The target is a BON domain protein from Posidoniimonas.

Target sequence: MNGVANSVVPRPTPQTLVRLARTRIEHNDHFAGHLESVEVTYCEGSVVLSGRVPSFYLKSVLQTAVGPLPAGCRVENRVDVVCCGGLSSPSPSRD

Starting nanobody, numbered sequentially along the chain: QVQLVESGGGLVQAGGSLRLSCAASGATFSNFDMTWFRQAPGKEREFVAAVRKNRGSTTYLPSVKGRFTISRDNAKNTVYLQMSSLKPEDTAVYYCGGFYSGGGDWGGSREYWGQGTQVTVSS

A model of the two together, with the target as the first chain:
């Protein structure tokens, strides 16, 4: 391991960007124990979030936990909100 | 049955302030993470702020951080959104949300929404 004073700081690679996003998700209490439900990949210049969560709240928390990425890399949130019996409605009978 | 009713919306000048309220009924409010979302015409519903059930930690959309404050009063079963330094881009219908994780597992999770309150910020 070299000291940073003796090297050029490399531009972030897709692998580095994905790892950063994944680390931020892992440090969020909402997703501890649920990391297999969310996948982080890189596609066409963007970090892509995918998988399944039970609420729009959690989908939004995921986006916020990742936050801004270096080098202006975009975050695309493709996570699905999946009902688990009466999800997202105060009146289940209307469905 | 959980019911969420928003109030406090209206027309306000840019730079002004507004306080939204969301009254919850039909469940123990302290067991819910409470949220505000907003939806402007032609746009998807956007997360604004959340306050967690336990330690009351808060999360904000970056563009509103420092201008908006979410808070909760468990004795009144009410969550608030204090909005200040309002901008025309804050114009939207604001929705209160509640999330219950059920037994600590996502399998029994519930998410509830209010009907929304209109906020219009004139330039």
């Amino acid at each position: 391991m070299n000291g940073v004073a003796n090297s050029v700081v490399p531009r972030p690679t897709p692998q580095t960007l994905v790892r950063l996003a994944r680390t931020r998700i892992e440090h969020n209490d909402h997703f501890a124990g649920h990391l297999e439900s969310v996948e982080v990949t890189y596609c066409e210049g963007s970090v892509v979030l995918s998988g399944r969560v039970p609420s729009f709240y959690l989908k939004s928390v995921l986006q916020t936990a990742v936050g801004p990425l270096p080098a202006g890399c975009r975050v695309e949130n493709r996570v699905d909100v999946v009902c688990c019996g009466g999800l997202s409605s105060p009146s289940p009978s209307r469905d | 049955q959980v019911q969420l009713v928003e109030s406090g919306g209206g027309l306000v000048q840019a730079g002004g302030s507004l306080r939204l309220s969301c009254a919850a009924s039909g469940a123990t409010f302290s067991n819910f993470d409470m949220t505000w979302f907003r939806q402007a015409p032609g746009k998807e519903r956007e997360f604004v702020a959340a306050v967690r059930k336990n330690r009351g930690s808060t999360t904000y959309l970056p563009s509103v951080k420092g201008r908006f404050t979410i808070s909760r009063d468990n004795a009144k079963n009410t969550v608030y959104l204090q909005m200040s330094s309002l901008k025309p881009e804050d114009t939207a219908v604001y929705y209160c949300g509640g999330f219950y994780s059920g037994g600590g597992d996502w399998g029994g999770s519930r998410e509830y929404w209010g009907q929304g309150t209109q906020v219009t910020v004139s330039s």

All structures and binding effects described here come from computation, not measurement.

## Round 1: D105W

The binder's Asp105, in CDR3, only grazes target His34. Replacing it with tryptophan is predicted to be neutral, so the starting design remains the incumbent.

Trp105 hydrogen-bonds to target His34 and lies against Phe31, His34, Ser37, Val53, Pro54 and Leu58. However, the binder's Trp106 loses Phe31, His34 and Leu58. The two rings probably compete for one patch.

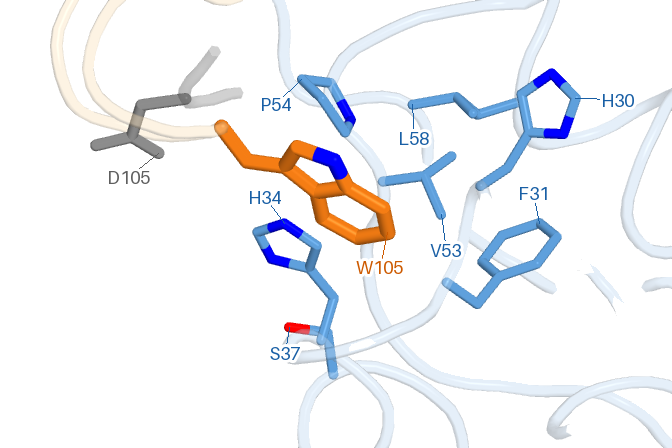
D105W near target Phe31, His34 and Leu58, with the old side chain gray, the new one orange and target residues blue. The close-ups each come from a single predicted structure, whose polar contacts are dashed; a bond that most other predictions lack is treated as absent in the text.

## Round 2: W106F and E111D

In CDR3, Trp106 covers target Phe31, His34, Val53, Pro54 and Leu58. Glu111 rests against target Ser55 and Phe56 and hydrogen-bonds to the backbone of Phe56 and Tyr57. The pair is strongly disfavored by the calculation and is dropped.

No reliable pose emerges. Both substitutions preserve chemical character but shorten reach, and either could be responsible.

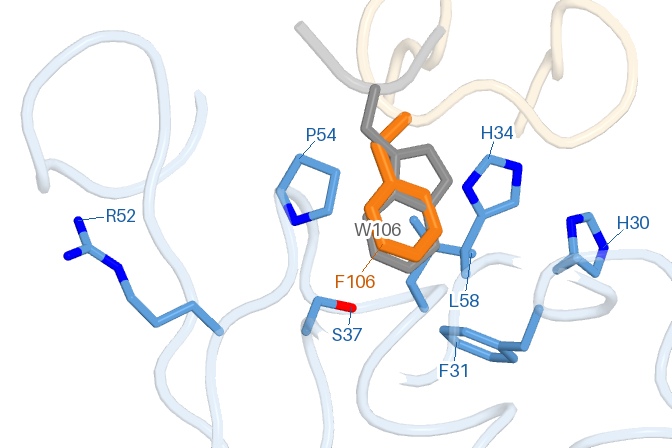
W106F beside target Phe31, His34, Pro54 and Leu58.

## Round 3: E111G

Glycine now removes the Glu111 side chain, which reaches the target backbone at Phe56 and Tyr57. The variant ranks far worse than the incumbent and cannot be placed with confidence.

These target residues begin a helix, where exposed backbone NH groups suit a carboxylate. Glycine presumably leaves them without that partner.

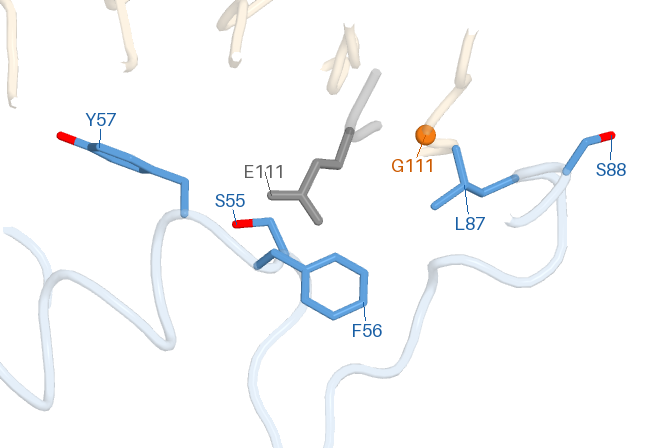
E111G beside target Ser55, Phe56 and Tyr57.

## Round 4: D33E and F99L

Asp33, in CDR1, touches and hydrogen-bonds to target Tyr57, while Phe99, in CDR3, contacts target Pro54, Ser55, Tyr57 and Leu58. Together the substitutions are predicted to be highly deleterious, and neither is kept.

The binding geometry becomes uncertain. A longer acid may misplace the hydrogen bond, or leucine may underfill the ring's space.

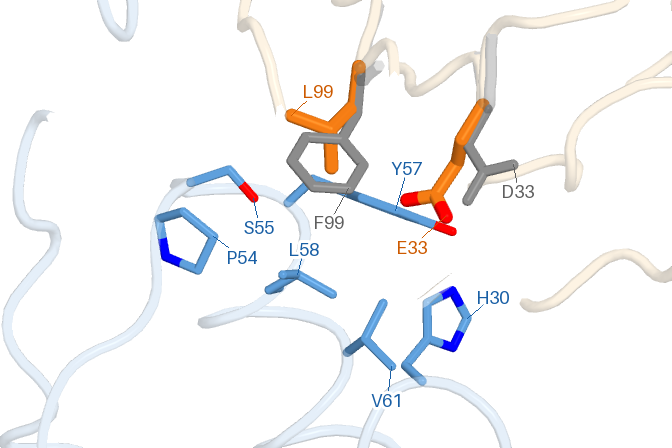
D33E and F99L, overlaid on the earlier pose, near target Pro54, Tyr57 and Leu58.

## Round 5: G107Y and S109H

Within CDR3, Gly107 just brushes target Cys84, and Ser109 sits against target Pro54. With both replaced, the modelled interface deteriorates sharply, and the incumbent stays.

There is no dependable pose to inspect. Either ring might crowd the loop, or the backbone might need glycine's flexibility.

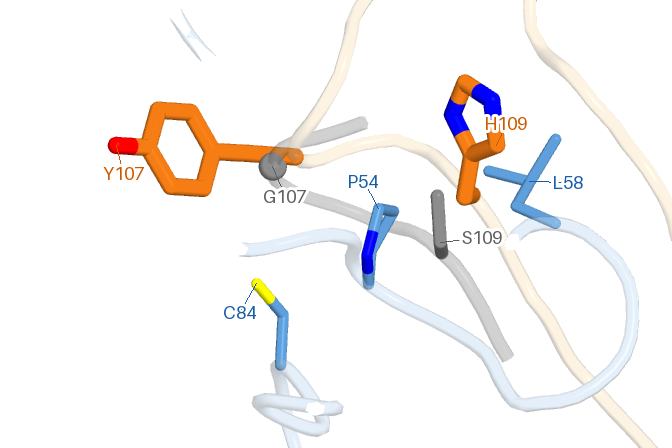
G107Y and S109H near target Pro54, Leu58 and Cys84.

## Round 6: T35N and A50L

Thr35 in CDR1 and Ala50 in CDR2 both lean on target Tyr57. The calculation heavily disfavors this pair, which is discarded.

Again no convincing complex forms. Asparagine may be too polar beside the ring, or leucine too large, but the effects cannot be separated.

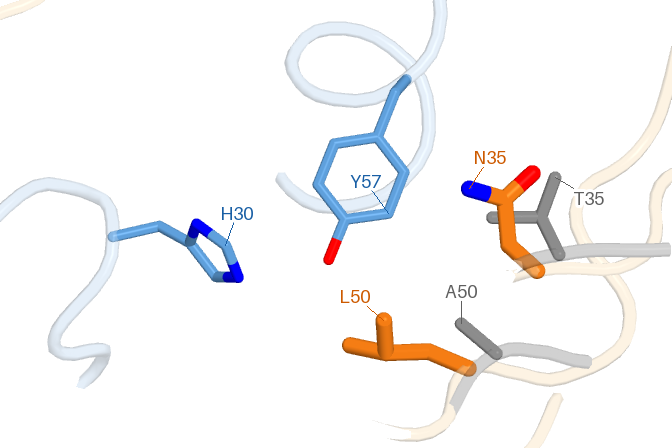
T35N and A50L near target His30 and Tyr57.

## Round 7: E111L

Leucine replaces the binder's Glu111, the hydrogen-bond partner of the target's Phe56 and Tyr57 backbone. This design ranks much worse, lacks a trustworthy pose and is set aside.

Leucine supplies bulk but cannot accept hydrogen bonds. Taken with the glycine result, this suggests that the carboxylate is what matters.

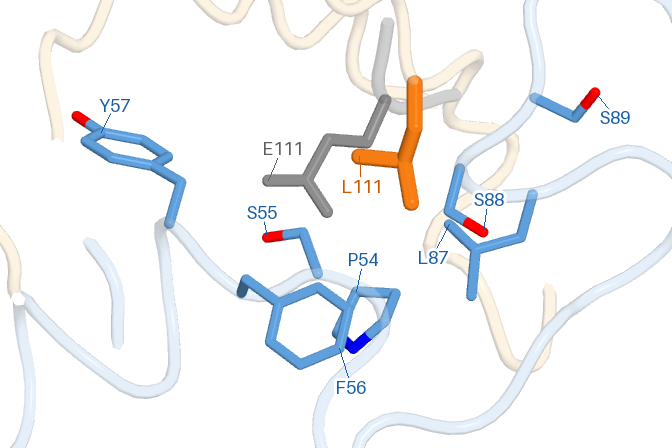
E111L, overlaid on the earlier pose, near target Ser55, Phe56 and Tyr57.

## Round 8: T35F

The binder's Thr35, which touches target Tyr57, becomes phenylalanine. The modelled interface improves, and this variant becomes the incumbent.

Phe35 keeps the same partner, probably offering it a broader nonpolar face. Elsewhere, binder Glu111 gains a hydrogen bond to target Ser55 and binder Arg110 meets target Gly86, while framework Phe37 loses target Phe56.

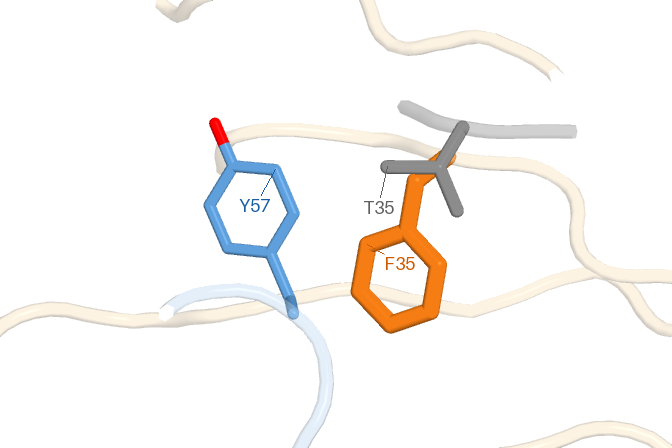
T35F beside target Tyr57.

## Round 9: F35T and S109G

The binder's Phe35, against target Tyr57, reverts to threonine, and Ser109, against target Pro54, becomes glycine. The combination ranks far worse, so the incumbent keeps Phe35 and Ser109.

Thr35 still reaches Tyr57, but Gly109 scarcely touches target Pro54 and Cys84, and binder Asp33 loses its hydrogen bond to Tyr57. The reversion presumably surrenders the previous gain, and weaker packing at 109 may add to the cost.

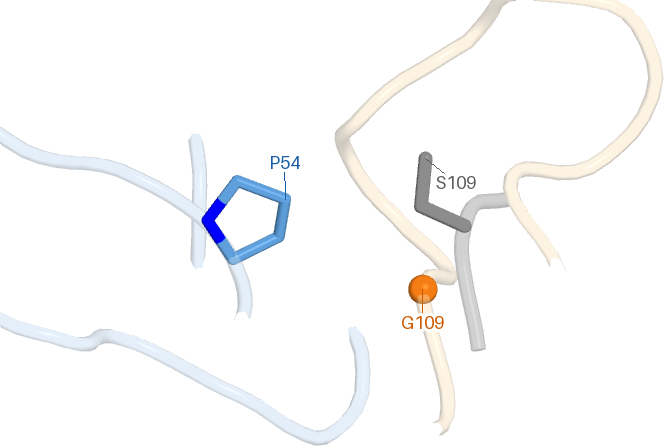
S109G beside target Pro54.

## Round 10: G104A

Gly104, in CDR3, hydrogen-bonds through its backbone to target His34. Alanine here ranks about level with the incumbent and is not adopted.

The hydrogen bond persists. Because it uses the main chain, an added methyl group apparently makes little difference.

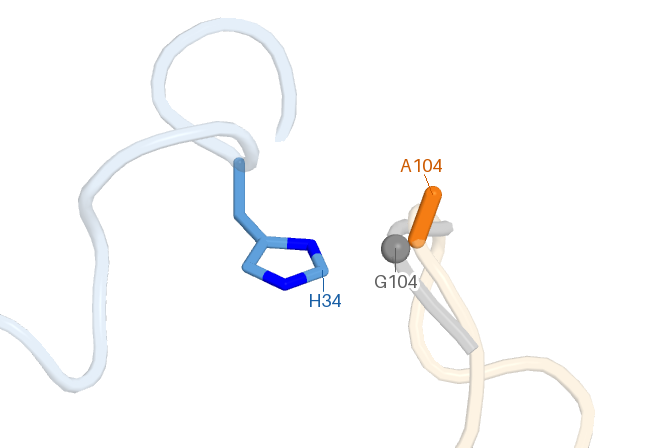
G104A beside target His34.

## Round 11: R55H

Arg55, in CDR2, formed a salt bridge with target Asp29 in the starting design but has no stable contact in the incumbent. Histidine is predicted to be neutral and is not retained.

His55 also lacks a steady partner, while binder Arg52 picks up a salt bridge with Asp29. The charge at 55 therefore seems dispensable.

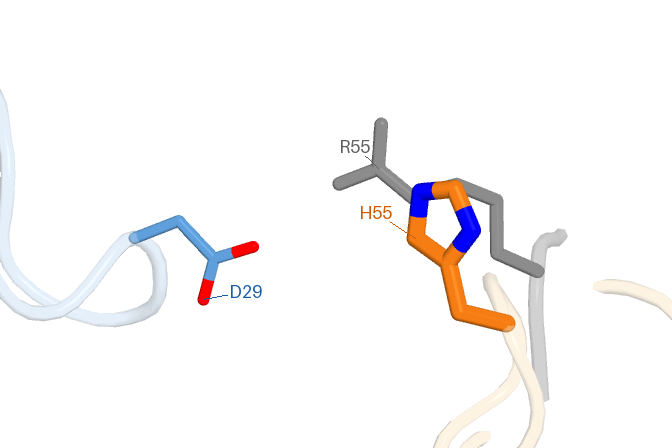
R55H near target Asp29.

## Round 12: S101N and S109V

In CDR3, Ser101 makes no lasting target contact, and Ser109 rests on target Pro54. This pair is favored by the calculation and joins Phe35 in the new incumbent.

Asn101 remains without a partner, Val109 stays on Pro54, and the pose shifts. Binder Arg52 forms a salt bridge with target Asp29, Phe99 trades target Pro54 for His30, and Trp106 hydrogen-bonds to the target's His30 backbone instead of His34. Valine plausibly suits the nonpolar proline ring, but neither substitution is tested alone.

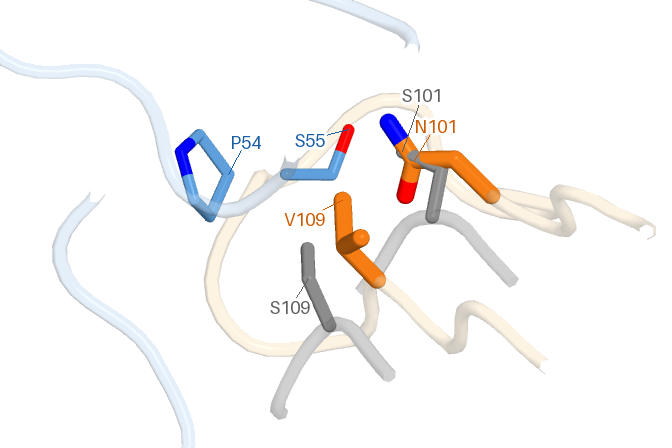
S101N and S109V near target Pro54 and Ser55.

## Round 13: T59Y

Thr59, in CDR2, contacts target Thr64. With tyrosine, the modelled interface is no better or worse, and the incumbent stands.

The pose moves, and Tyr59 reaches target Val61 as well as Thr64. The contacts do not explain why this added packing brings no gain.

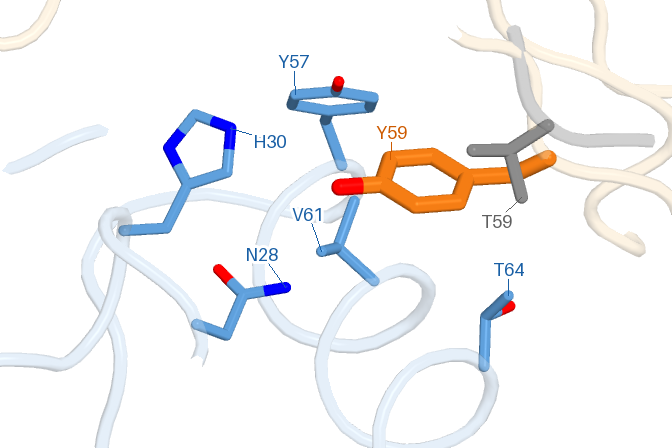
T59Y near target Val61 and Thr64.

## Round 14: F99P

The binder's Phe99 now nestles against target His30, Ser55, Tyr57 and Leu58. Proline is predicted to be severely deleterious and is rejected.

Pro99 holds no steady target contact. Removing the ring probably leaves a gap, and proline may also distort the base of CDR3.

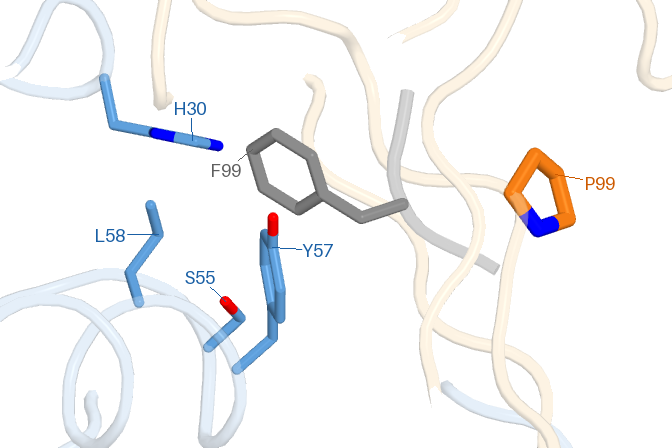
F99P near target His30, Ser55, Tyr57 and Leu58.

## Round 15: T59Y and G102P

Tyrosine again replaces binder Thr59, next to target Thr64, while proline replaces CDR3's Gly102, which has no regular partner. The ranking is essentially unchanged, and neither is carried forward.

Tyr59 touches target Val61 and Thr64, and Pro102 makes no stable contact. Since tyrosine alone was neutral, the loop appears to tolerate proline here.

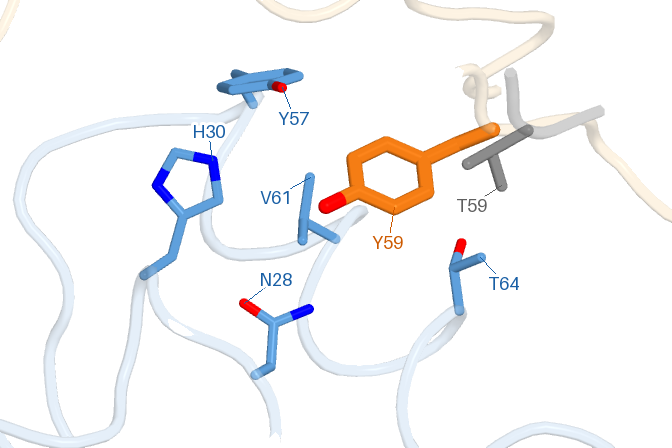
T59Y near target Tyr57, Val61 and Thr64.

## Round 16: N31L and T59Y

Asn31, in CDR1, has no consistent target contact, while binder Thr59 meets target Thr64. The calculation shows no preference between this variant and the incumbent, which stays.

Tyr59 again spans target Val61 and Thr64. Leu31 finds no steady partner, so its nonpolar surface probably goes unused.

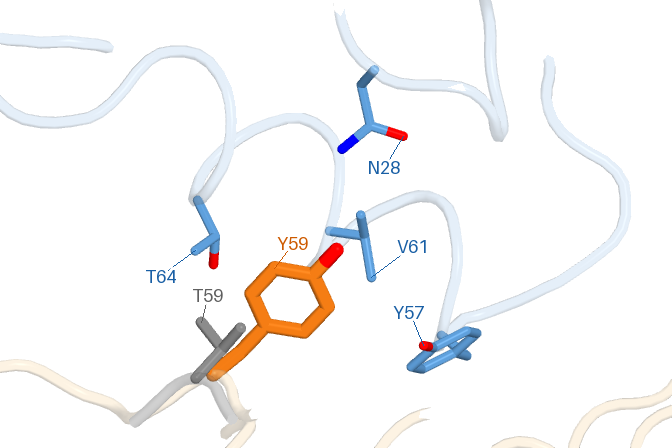
T59Y with target Asn28, Val61 and Thr64.

## Round 17: F99I

Isoleucine replaces the binder's Phe99 among target His30, Ser55, Tyr57 and Leu58. The modelled interface deteriorates greatly, and the incumbent keeps phenylalanine.

Ile99 retains only Tyr57 and Leu58. Binder Asp33 loses its hydrogen bonds to target His30 and Tyr57, and Trp106 loses its bond to the His30 backbone. Hydrophobicity alone seems insufficient: the flat ring may also keep neighboring polar groups aligned.

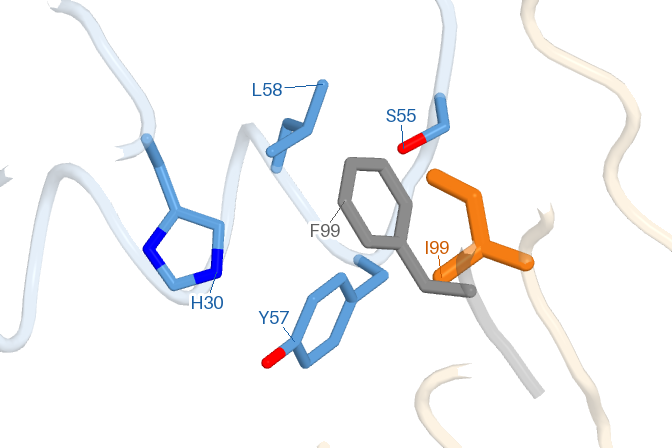
F99I near target His30, Ser55, Tyr57 and Leu58.

## Round 18: N31L

The binder's Asn31, without a steady target partner, becomes leucine on its own. The substitution is predicted to be neutral and is left out.

Leu31 stays clear of the target. Framework Phe37 and Arg45 gain contact with target Phe56, while binder Thr59 loses target Thr64, with no evident net effect.

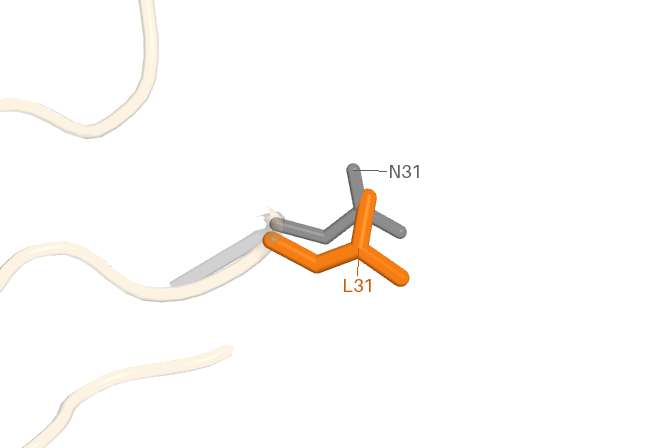
N31L, with no target residue close enough to draw.

## What the predictions favor

The best design is the incumbent from round 12, carrying T35F, S101N and S109V. It ranks far better than the start, and its predicted interface is moderately confident.

Final sequence: QVQLVESGGGLVQAGGSLRLSCAASGATFSNFDMFWFRQAPGKEREFVAAVRKNRGSTTYLPSVKGRFTISRDNAKNTVYLQMSSLKPEDTAVYYCGGFYNGGGDWGGVREYWGQGTQVTVSS

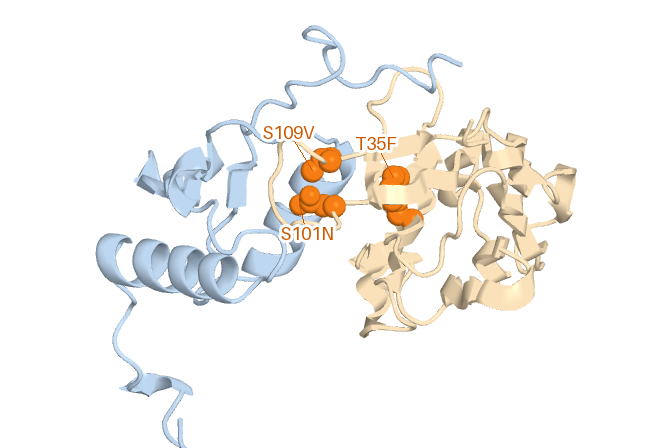
The final complex, with the target pale blue, the binder pale orange and the side chains that differ from the start as orange spheres.

The predictions favor an interface centered on the target's Pro54 to Leu58 stretch. On the binder, they support Glu111 for the exposed helix backbone, Phe99 for the space beside target His30 and Leu58, and Phe35 against target Tyr57.

With less direct evidence, they favor a compact side chain such as Val109 on target Pro54, Trp106 over the patch around target Phe31, and Asp33 for hydrogen bonds to target His30 and Tyr57. Binder Arg52 supplies the charge opposite target Asp29.

The calculations argue against removing the carboxylate at binder position 111 or the ring at 99, and suggest caution with the paired changes tried at 107 and 109 or at 35 and 50. The substitutions tested at binder positions 31, 55, 59, 102, 104 and 105 are tolerated but offer no predicted gain, even where they add contacts.